# Side-chain changes in a minibinder against an HNH nuclease domain-containing protein

Target, an HNH nuclease domain-containing protein: MKPIDRFNSKVKPKGSCLEWQASRFSSGYGQFFADGKNHRAHRWLYEHVNGKLSDGLVVRHTCDNPACVNIEHLEVGTQQDNINDKVLRGRQLRGENHGRALLTREDVERIRESNETHRELAKRFSVSEGCINNIKLRRTWK

Starting binder: QRYREILARLREAYDERELAELLAMYARYKRKVDELERKYPDDLESAAYDREFERIDKTVFGKRPLSEEVMDDIDELVKLRRQ

In silico complex, binder last:
């Protein structure tokens, strides 16, 4: 079974959130064992979708529900990323990022080698400009 | 009844001593994370919290080759016991 399928089996919708149904830490964060270790479920999902985060970066909930694993409710926690994530959240609130394709490492390499603008790359790969920025800065997919 | 099914499945893979050790490790892991969360009540989404969170898993489980199926069973077993 693919890890994402096992992950999704532990999730149910609750309002606009997708809520973790398996064990949680006392903080309310979901607990998910994968890749030989325990993860906070929302962080595992974020990295599954956006690539591995650089050391020291955090994933924050915009919904204030610690059990939520809706990717549209998750953002990287830096000042610059907060500005970019506000733009991304605006798009997500309008549904623009629904069904966003998972990038491969090959896609990431092509993005990093390209001279195209972040806007052009975002359009080409069907992702946000913030996603492109994070890739170019090696905050994701390090 | 669900509890007994999970316990029986785990006992097929582990004898009583091995299972008790595994449950003790899991309990220690949960206790250490609880202690961390009390240490950083306002910083749960901080880089400092993240570093310590990752250390706890390595400290408690080390290099033990735990499968996803076993950990899911243990997780559910413990959840059912807390009802």
């Amino acid at each position: 079974m693919k890890p994402i399928d096992r992950f999704n089996s532990k999730v149910k919708p609750k309002g606009s959130c997708l809520e973790w149904q398996a064990s949680r830490f006392s903080s309310g964060y979901g607990q998910f064992f994968a890749d030989g270790k325990n993860h906070r479920a929302h962080r595992w999902l974020y990295e599954h979708v956006n690539g591995k985060l650089s050391d020291g970066l955090v994933v924050r909930h915009t919904c204030d529900n610690p059990a939520c694993v809706n990717i549209e409710h998750l953002e990287v926690g830096t000042q610059q990323d907060n500005i970019n994530d506000k733009v991304l959240r605006g798009r997500q609130l309008r549904g623009e990022n629904h069904g966003r394709a998972l990038l491969t490492r090959e896609d990431v390499e092509r993005i990093r080698e390209s001279n195209e603008t972040h806007r052009e790359l975002a359009k080409r790969f069907s992702v946000s400009e913030g996603c492109i920025n994070n890739i170019k800065l090696r905050r994701t997919w390090k | 009844q669900r509890y007994r099914e999970i316990l029986a499945r785990l006992r097929e893979a582990y004898d009583e001593r091995e299972l008790a050790e595994l449950l003790a490790m899991y309990a220690r892991y949960k206790r250490k994370v609880d202690e961390l969360e009390r240490k950083y009540p306002d910083d749960l989404e901080s880089a400092a919290y993240d570093r310590e969170f990752e250390r706890i898993d390595k400290t408690v489980f080390g290099k033990r080759p735990l499968s996803e199926e076993v950990m899911d069973d243990i997780d559910e077993l413990v959840k059912l016991r807390r009802q």

All structures and binding outcomes here are predictions from modeled interfaces, not measurements.

## Trial 1

Were the binder to take on Y29N, E37S and K79S, the predicted result would be a large loss of binding. Binder Tyr29 had packed against target Phe25 and Asn38, whereas asparagine only hydrogen-bonded to Asn38. The short serines gave up hydrogen bonds from binder Glu37 to target Ser26 and Ser27, and from binder Lys79 to the target Gln21 backbone.

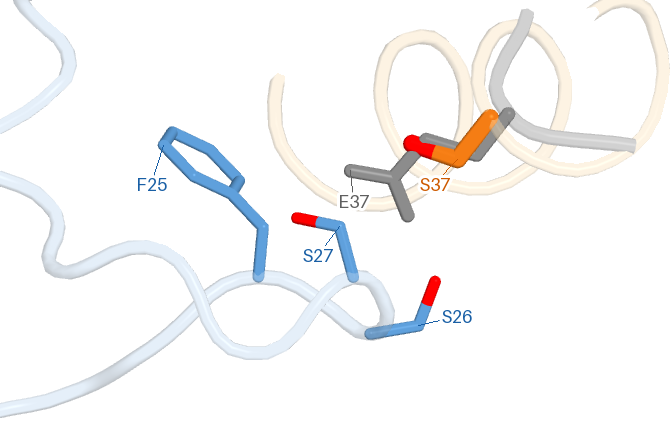
E37S beside target Phe25, Ser26 and Ser27, with the old side chain gray, the new one orange and target residues blue. These views use one predicted model apiece and draw its polar contacts as dashes; the text counts only contacts that most of the models share.

## Trial 2

Y29R, E45L and E54S together rated as a heavy setback for predicted binding. Binder position 29 again lost its packing on target Phe25, and Ser54 could not keep the salt bridge to target Lys37. Binder Leu45 traded a hydrogen bond to target Tyr29 for packing on target Arg43, and the binder shifted.

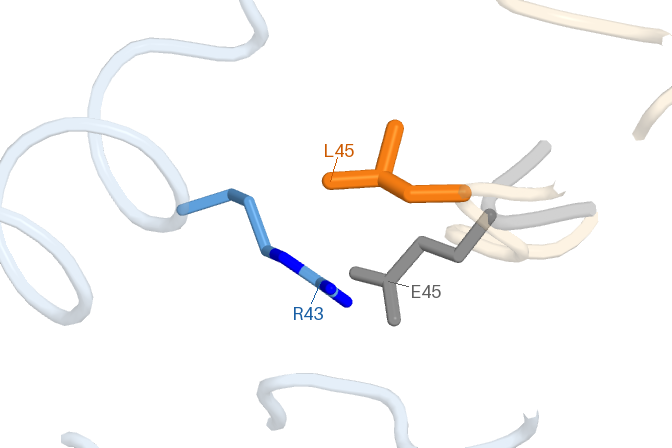
E45L near target Arg43, with the old binder laid onto the new pose.

## Trial 3

Engineered into the best design so far, Y29S, E45Q and R55A greatly loosened modeled binding. Binder Ser29 hydrogen-bonded to target Asn38 without reaching Phe25, while binder Gln45 rested against target Val58. Binder position 55 had no stable contact in either form, leaving the lost aromatic ring as a plausible cause.

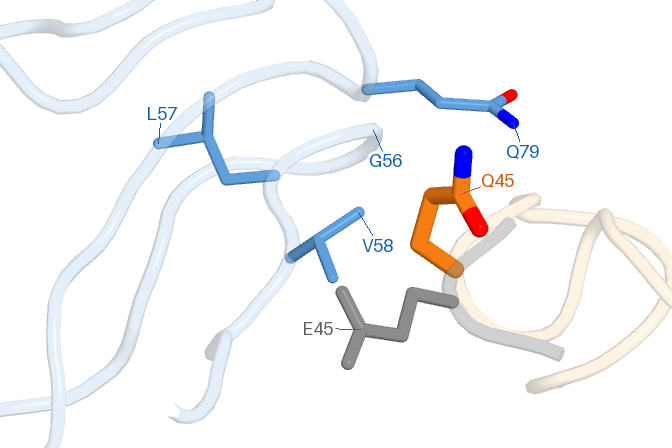
E45Q near target Gly56, Leu57, Val58 and Gln79, with the old binder laid onto the new pose.

## Trial 4

E45Q, A47I and F53G were predicted to make a far looser binder. Glycine removed the helix 3 ring that had packed on target Phe25, His39 and Arg40, and it also tends to destabilize helices. The binder adopted a different pose, with its Ile47 moving from target Gly56 to target Phe25 and Asn38.

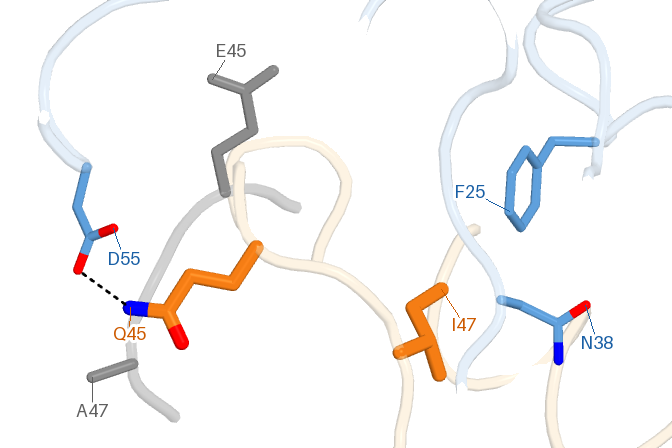
E45Q and A47I with target Phe25, Asn38 and Asp55, the old binder laid onto the new pose.

## Trial 5

With E37D, L44K and D72R, the expected result was a large loss of binding. No reliable pose emerged, so the new contacts were unknown. Binder Asp72 had formed salt bridges with target Arg6 and Lys10, which an arginine would probably repel.

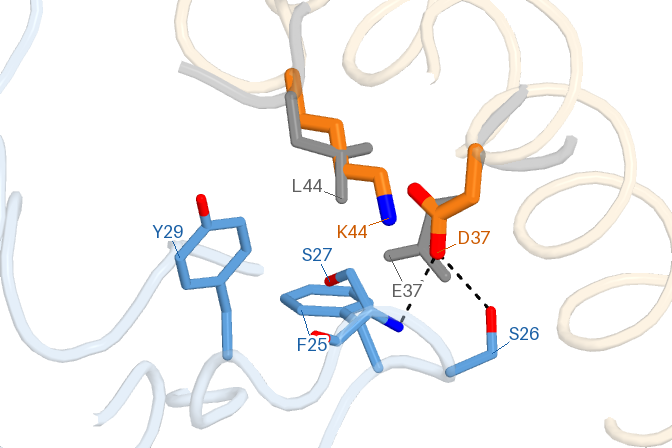
E37D and L44K with target Phe25, Ser26, Ser27 and Tyr29.

## Trial 6

E37D, S67M and E68D counted heavily against predicted binding. Binder Asp37 kept the bonds to target Ser26 and Ser27, and Met67 made no lasting contact. The shorter binder Asp68 lost the salt bridge to target Arg6, bonding instead to the backbone of target Asp35 and Gly36, which suggested that reach mattered here.

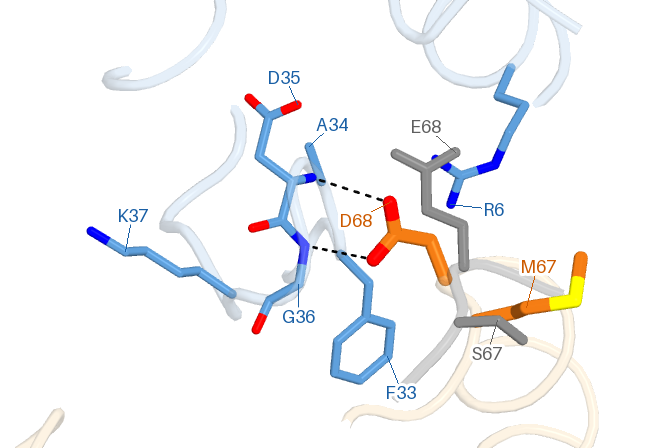
E68D and S67M near target Arg6, Phe33, Ala34 and Asp35.

## Trial 7

Introducing E37S, E45A and D50E loosened modeled binding. Binder Ser37 only grazed target Ser26 and Ser27, and Ala45 packed on target Val58. Binder Asp50 had paired with both target Arg40 and Arg43, but glutamate, despite its equal charge, kept only Arg40.

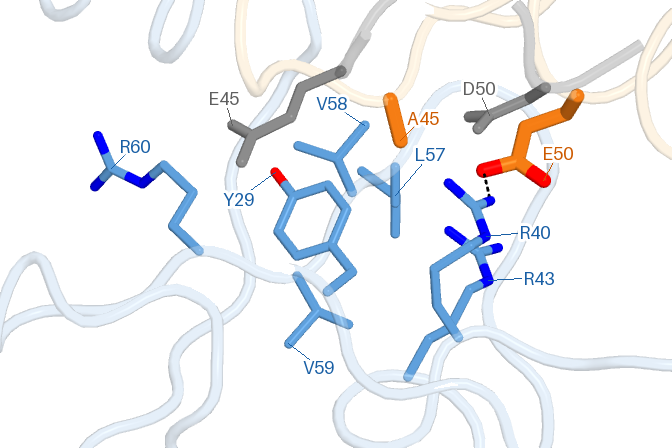
E45A and D50E near target Tyr29, Arg40, Arg43 and Val58.

## Trial 8

V33A, E45D and D57N gave a looser binder in the prediction. Binder Ala33 still touched target Phe25, and Asp45 gained a salt bridge to target Arg40. However, binder Asn57 lost the hydrogen bond to the target Asn38 side chain, and the binder's Tyr29 and Phe53 both lost packing.

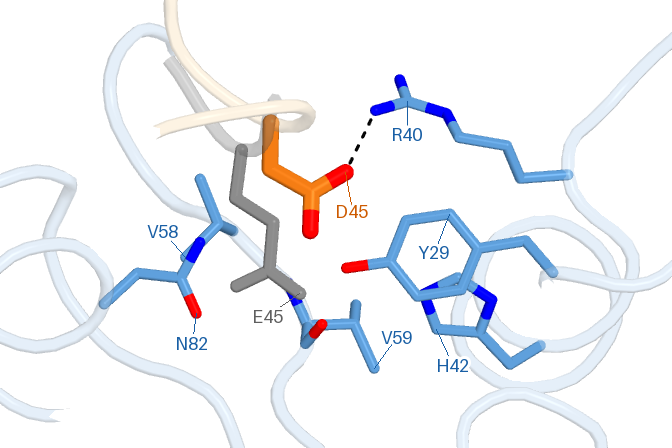
E45D near target Tyr29, Arg40 and Val58, with the old binder laid onto the new pose.

## Trial 9

Were the binder to carry Y29L, L44I and F61H, predicted binding would fall sharply. Binder Leu29 did not reproduce the ring's packing on target Phe25, suggesting that hydrophobicity alone was insufficient. Binder Ile44 lost contact with target Tyr29, and His61 made no stable contact.

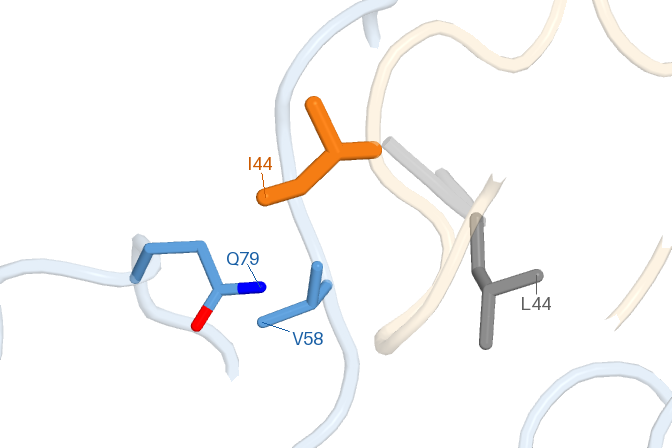
L44I with target Val58 and Gln79, the old binder laid onto the new pose.

## Trial 10

K30H, Y49L and E68F amounted to a major setback for computed binding, and the complex could not be modeled with confidence. The replaced binder residues had all been engaged: Lys30 bonded to target Gln31 and the Arg24 backbone, Tyr49 packed on target Arg40, and Glu68 paired with target Arg6.

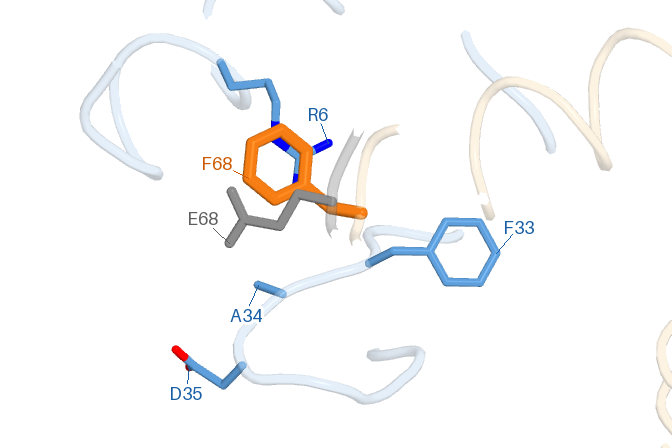
E68F near target Arg6, Phe33, Ala34 and Asp35.

## Trial 11

Built into the best design so far, K30Y, E37M and D57E greatly weakened predicted binding. The pose was uncertain. Methionine lacks the carboxylate with which binder Glu37 had bonded to target Ser26 and Ser27, but its effect could not be separated from the other changes.

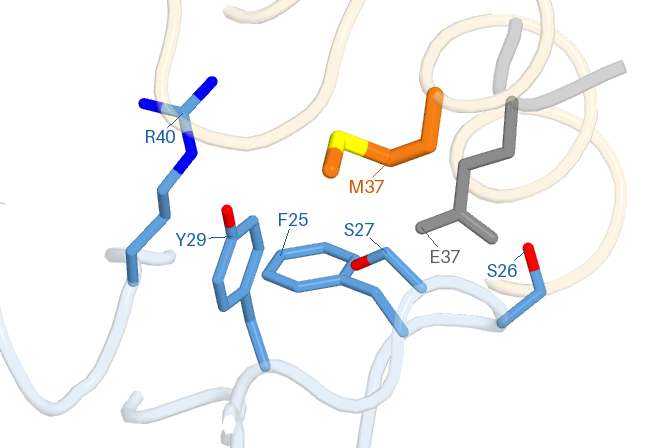
E37M near target Phe25, Ser26 and Ser27.

## Trial 12

Y26G, D34A and L66S were expected to yield a much looser binder. Helix 2 lost hydrogen bonds from its Tyr26 to target Gln31 and from its Asp34 to target Ser26, and none of the smaller replacements held a contact.

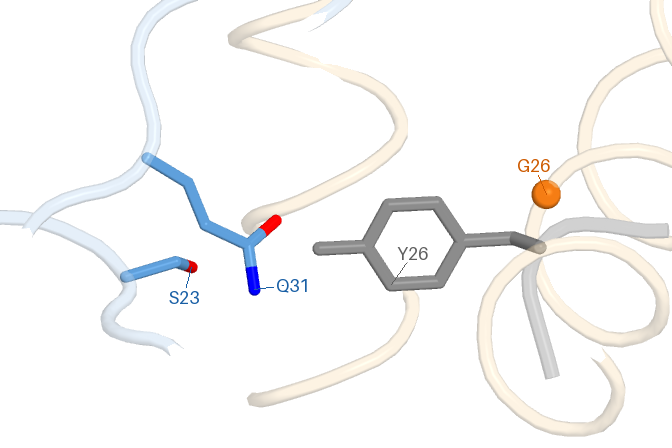
Y26G near target Ser23 and Gln31.

## Trial 13

With L44Q, D57E and D75E, the modeled result was a loss of binding. Binder Glu57 kept the bonds to target Asn38, Glu75 exchanged bonds to target Ser23 for one to Gln31, and the Gln44 backbone bonded to target Arg40. The cost may have arisen elsewhere, as binder Tyr29 left target Phe25 and binder Asp50 lost target Arg43.

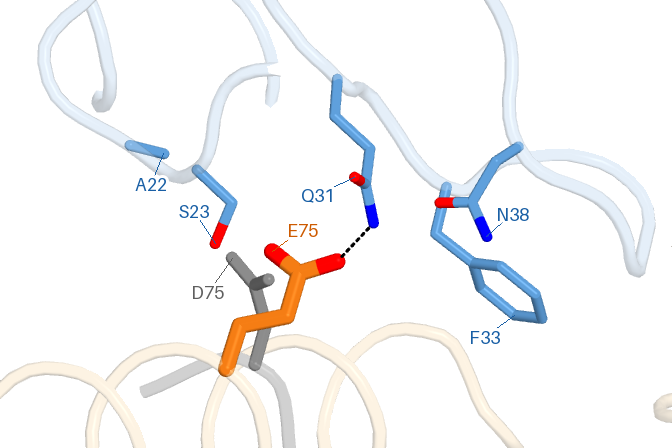
D75E near target Ser23, Gln31, Phe33 and Asn38.

## Trial 14

Y29F, E37M and S46P proved highly unfavorable for predicted binding, and no dependable pose was found. Binder position 29 stayed aromatic, but position 37 lost its carboxylate, and proline could have disturbed the start of helix 3.

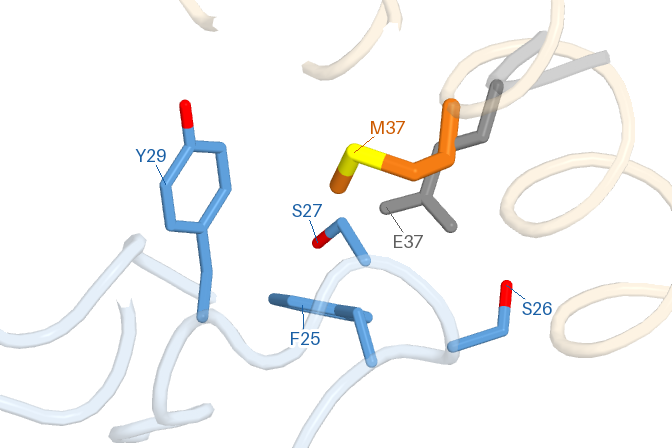
E37M with target Phe25, Ser26, Ser27 and Tyr29, the variant laid onto the earlier design's pose.

## Trial 15

Engineered into the best design so far, Q1S, D43P and K79R tightened modeled binding, and all three were carried forward. Binder Arg79 packed on target Ala22 instead of bonding to the Gln21 backbone. Binder Pro43 brushed target Tyr29 and may have stiffened its loop, while Ser1 made no stable contact. These modest differences did not clearly explain the gain.

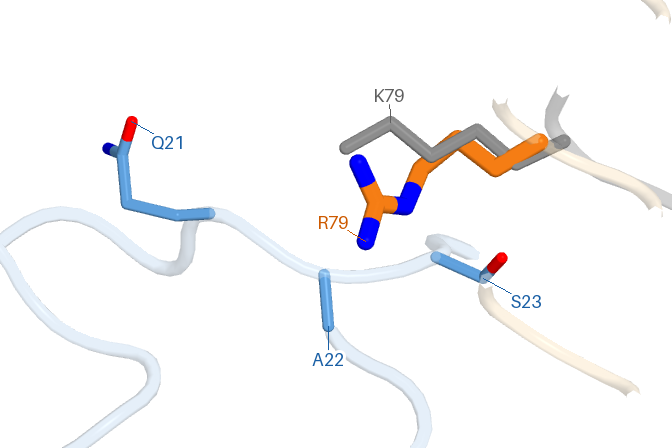
K79R near target Gln21, Ala22 and Ser23.

## Trial 16

Y29M, Y49F and D57N were predicted to make a looser binder than the new best design. Binder Phe49 preserved the packing on target Arg40. Binder Met29, however, lost target Phe25, and Asn57 again lost the bond to the target Asn38 side chain.

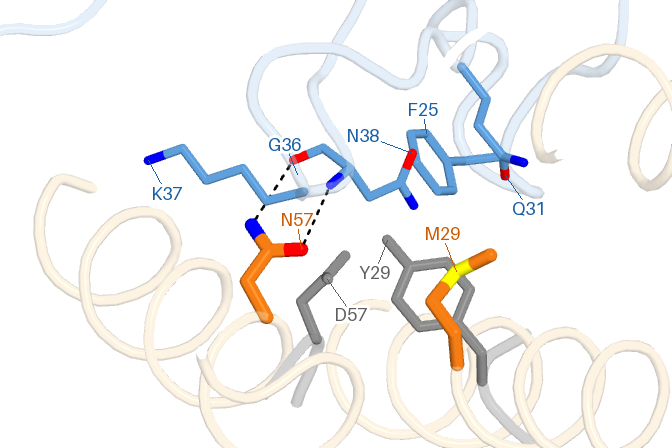
D57N and Y29M near target Phe25, Lys37 and Asn38.

## Trial 17

Were the binder to take on F53Q, D57L and M71L, predicted binding would decline. Binder Gln53 gave up the ring's broad packing on target Phe25, Asn38, His39 and Arg40, and nonpolar Leu57 lost the hydrogen bonds to target Asn38. Binder Leu71 stayed against target Phe33, although the pose shifted.

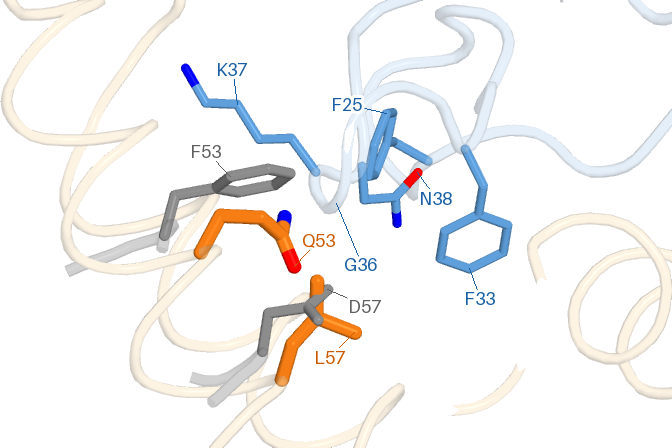
D57L and F53Q near target Phe25, Lys37 and Asn38, with the old binder laid onto the new pose.

## Trial 18

E45K, Y49F and D75M rated as a gain in predicted binding and were carried forward. Binder Met75 replaced hydrogen bonds to target Ser23 with packing on Gln31, and binder Tyr26 regained its bond to that glutamine. Binder Phe49 still lay against target Arg40, while Lys45 only skimmed target Val58 and Gln79, where glutamate had packed on the latter. Nonpolar packing may have suited position 75, but no change was tested alone.

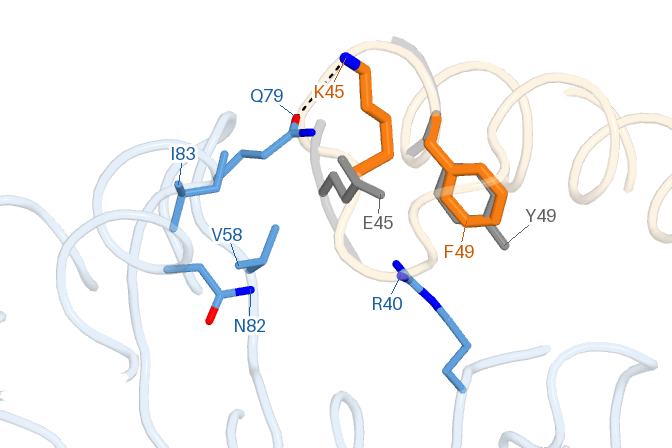
E45K and Y49F near target Arg40, Val58 and Gln79.

## Trial 19

Added to the best design so far, L44F, A47V and M75F left modeled binding about the same and were not kept. Binder Phe44 packed on target Phe25, Tyr29 and Arg40, Val47 on target Gly56, and Phe75 on target Ser23, Gln31, Phe33 and Asn38. These gains may have been offset as binder Tyr29 left target Phe25 and binder Lys30 lost its hydrogen bonds.

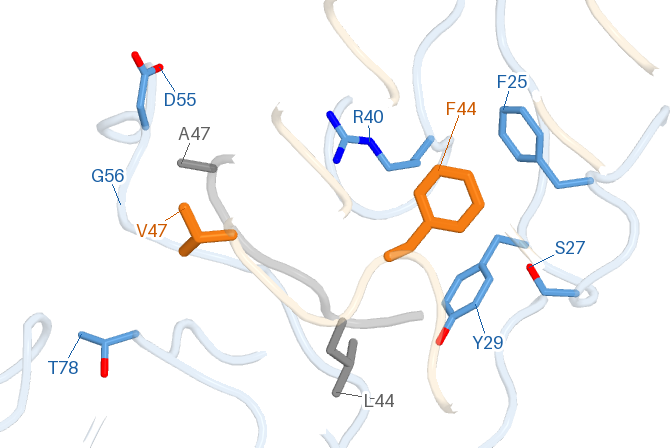
L44F and A47V near target Phe25, Tyr29, Arg40 and Gly56.

## Final design and target preferences

The best design overall came from trial 18 and carried Q1S, D43P, E45K, Y49F, D75M and K79R. It had a confidently modeled interface and was predicted to bind better than the start.

Final binder: SRYREILARLREAYDERELAELLAMYARYKRKVDELERKYPDPLKSAAFDREFERIDKTVFGKRPLSEEVMDDIMELVRLRRQ

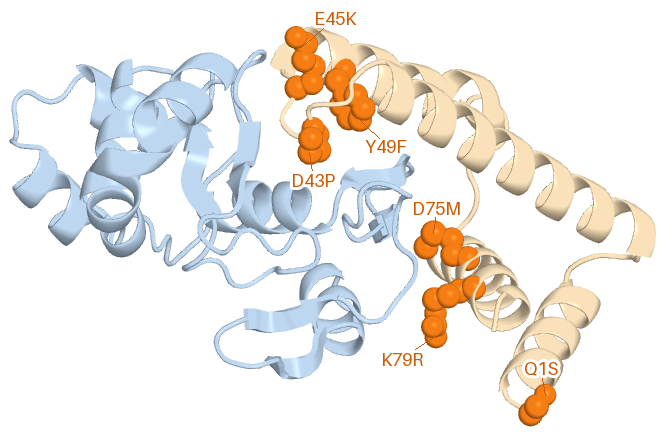
The final complex, with the target pale blue, the binder pale orange and side chains differing from the start as orange spheres.

Because changes came in groups, the preferences at single positions are inferences. The predictions favored aromatic packing around target Phe25 and Asn38, supplied by binder Tyr29 and Phe53; every variant replacing either fared worse. They also favored keeping the binder's hydrogen-bonding side chains: Tyr26 and Lys30 at target Gln31, Asp34 and Glu37 at target Ser26 and Ser27, and Asp57 at target Asn38.

The target's basic residues were best met by acids, with binder Asp50 at Arg40 and Arg43, Glu54 at Lys37, Glu68 at Arg6, and Asp72 at Arg6 and Lys10. There was more latitude at binder positions 43, 45, 49, 75 and 79, where the favored combination included proline in the loop, phenylalanine against target Arg40, methionine against target Gln31 and arginine against target Ala22.

The predictions argued against removing the central rings, stripping the polar groups from helix 2, or reversing a paired charge. Even swapping aspartate and glutamate could cost a salt bridge, and extra bulk brought no predicted benefit when established contacts were lost alongside it.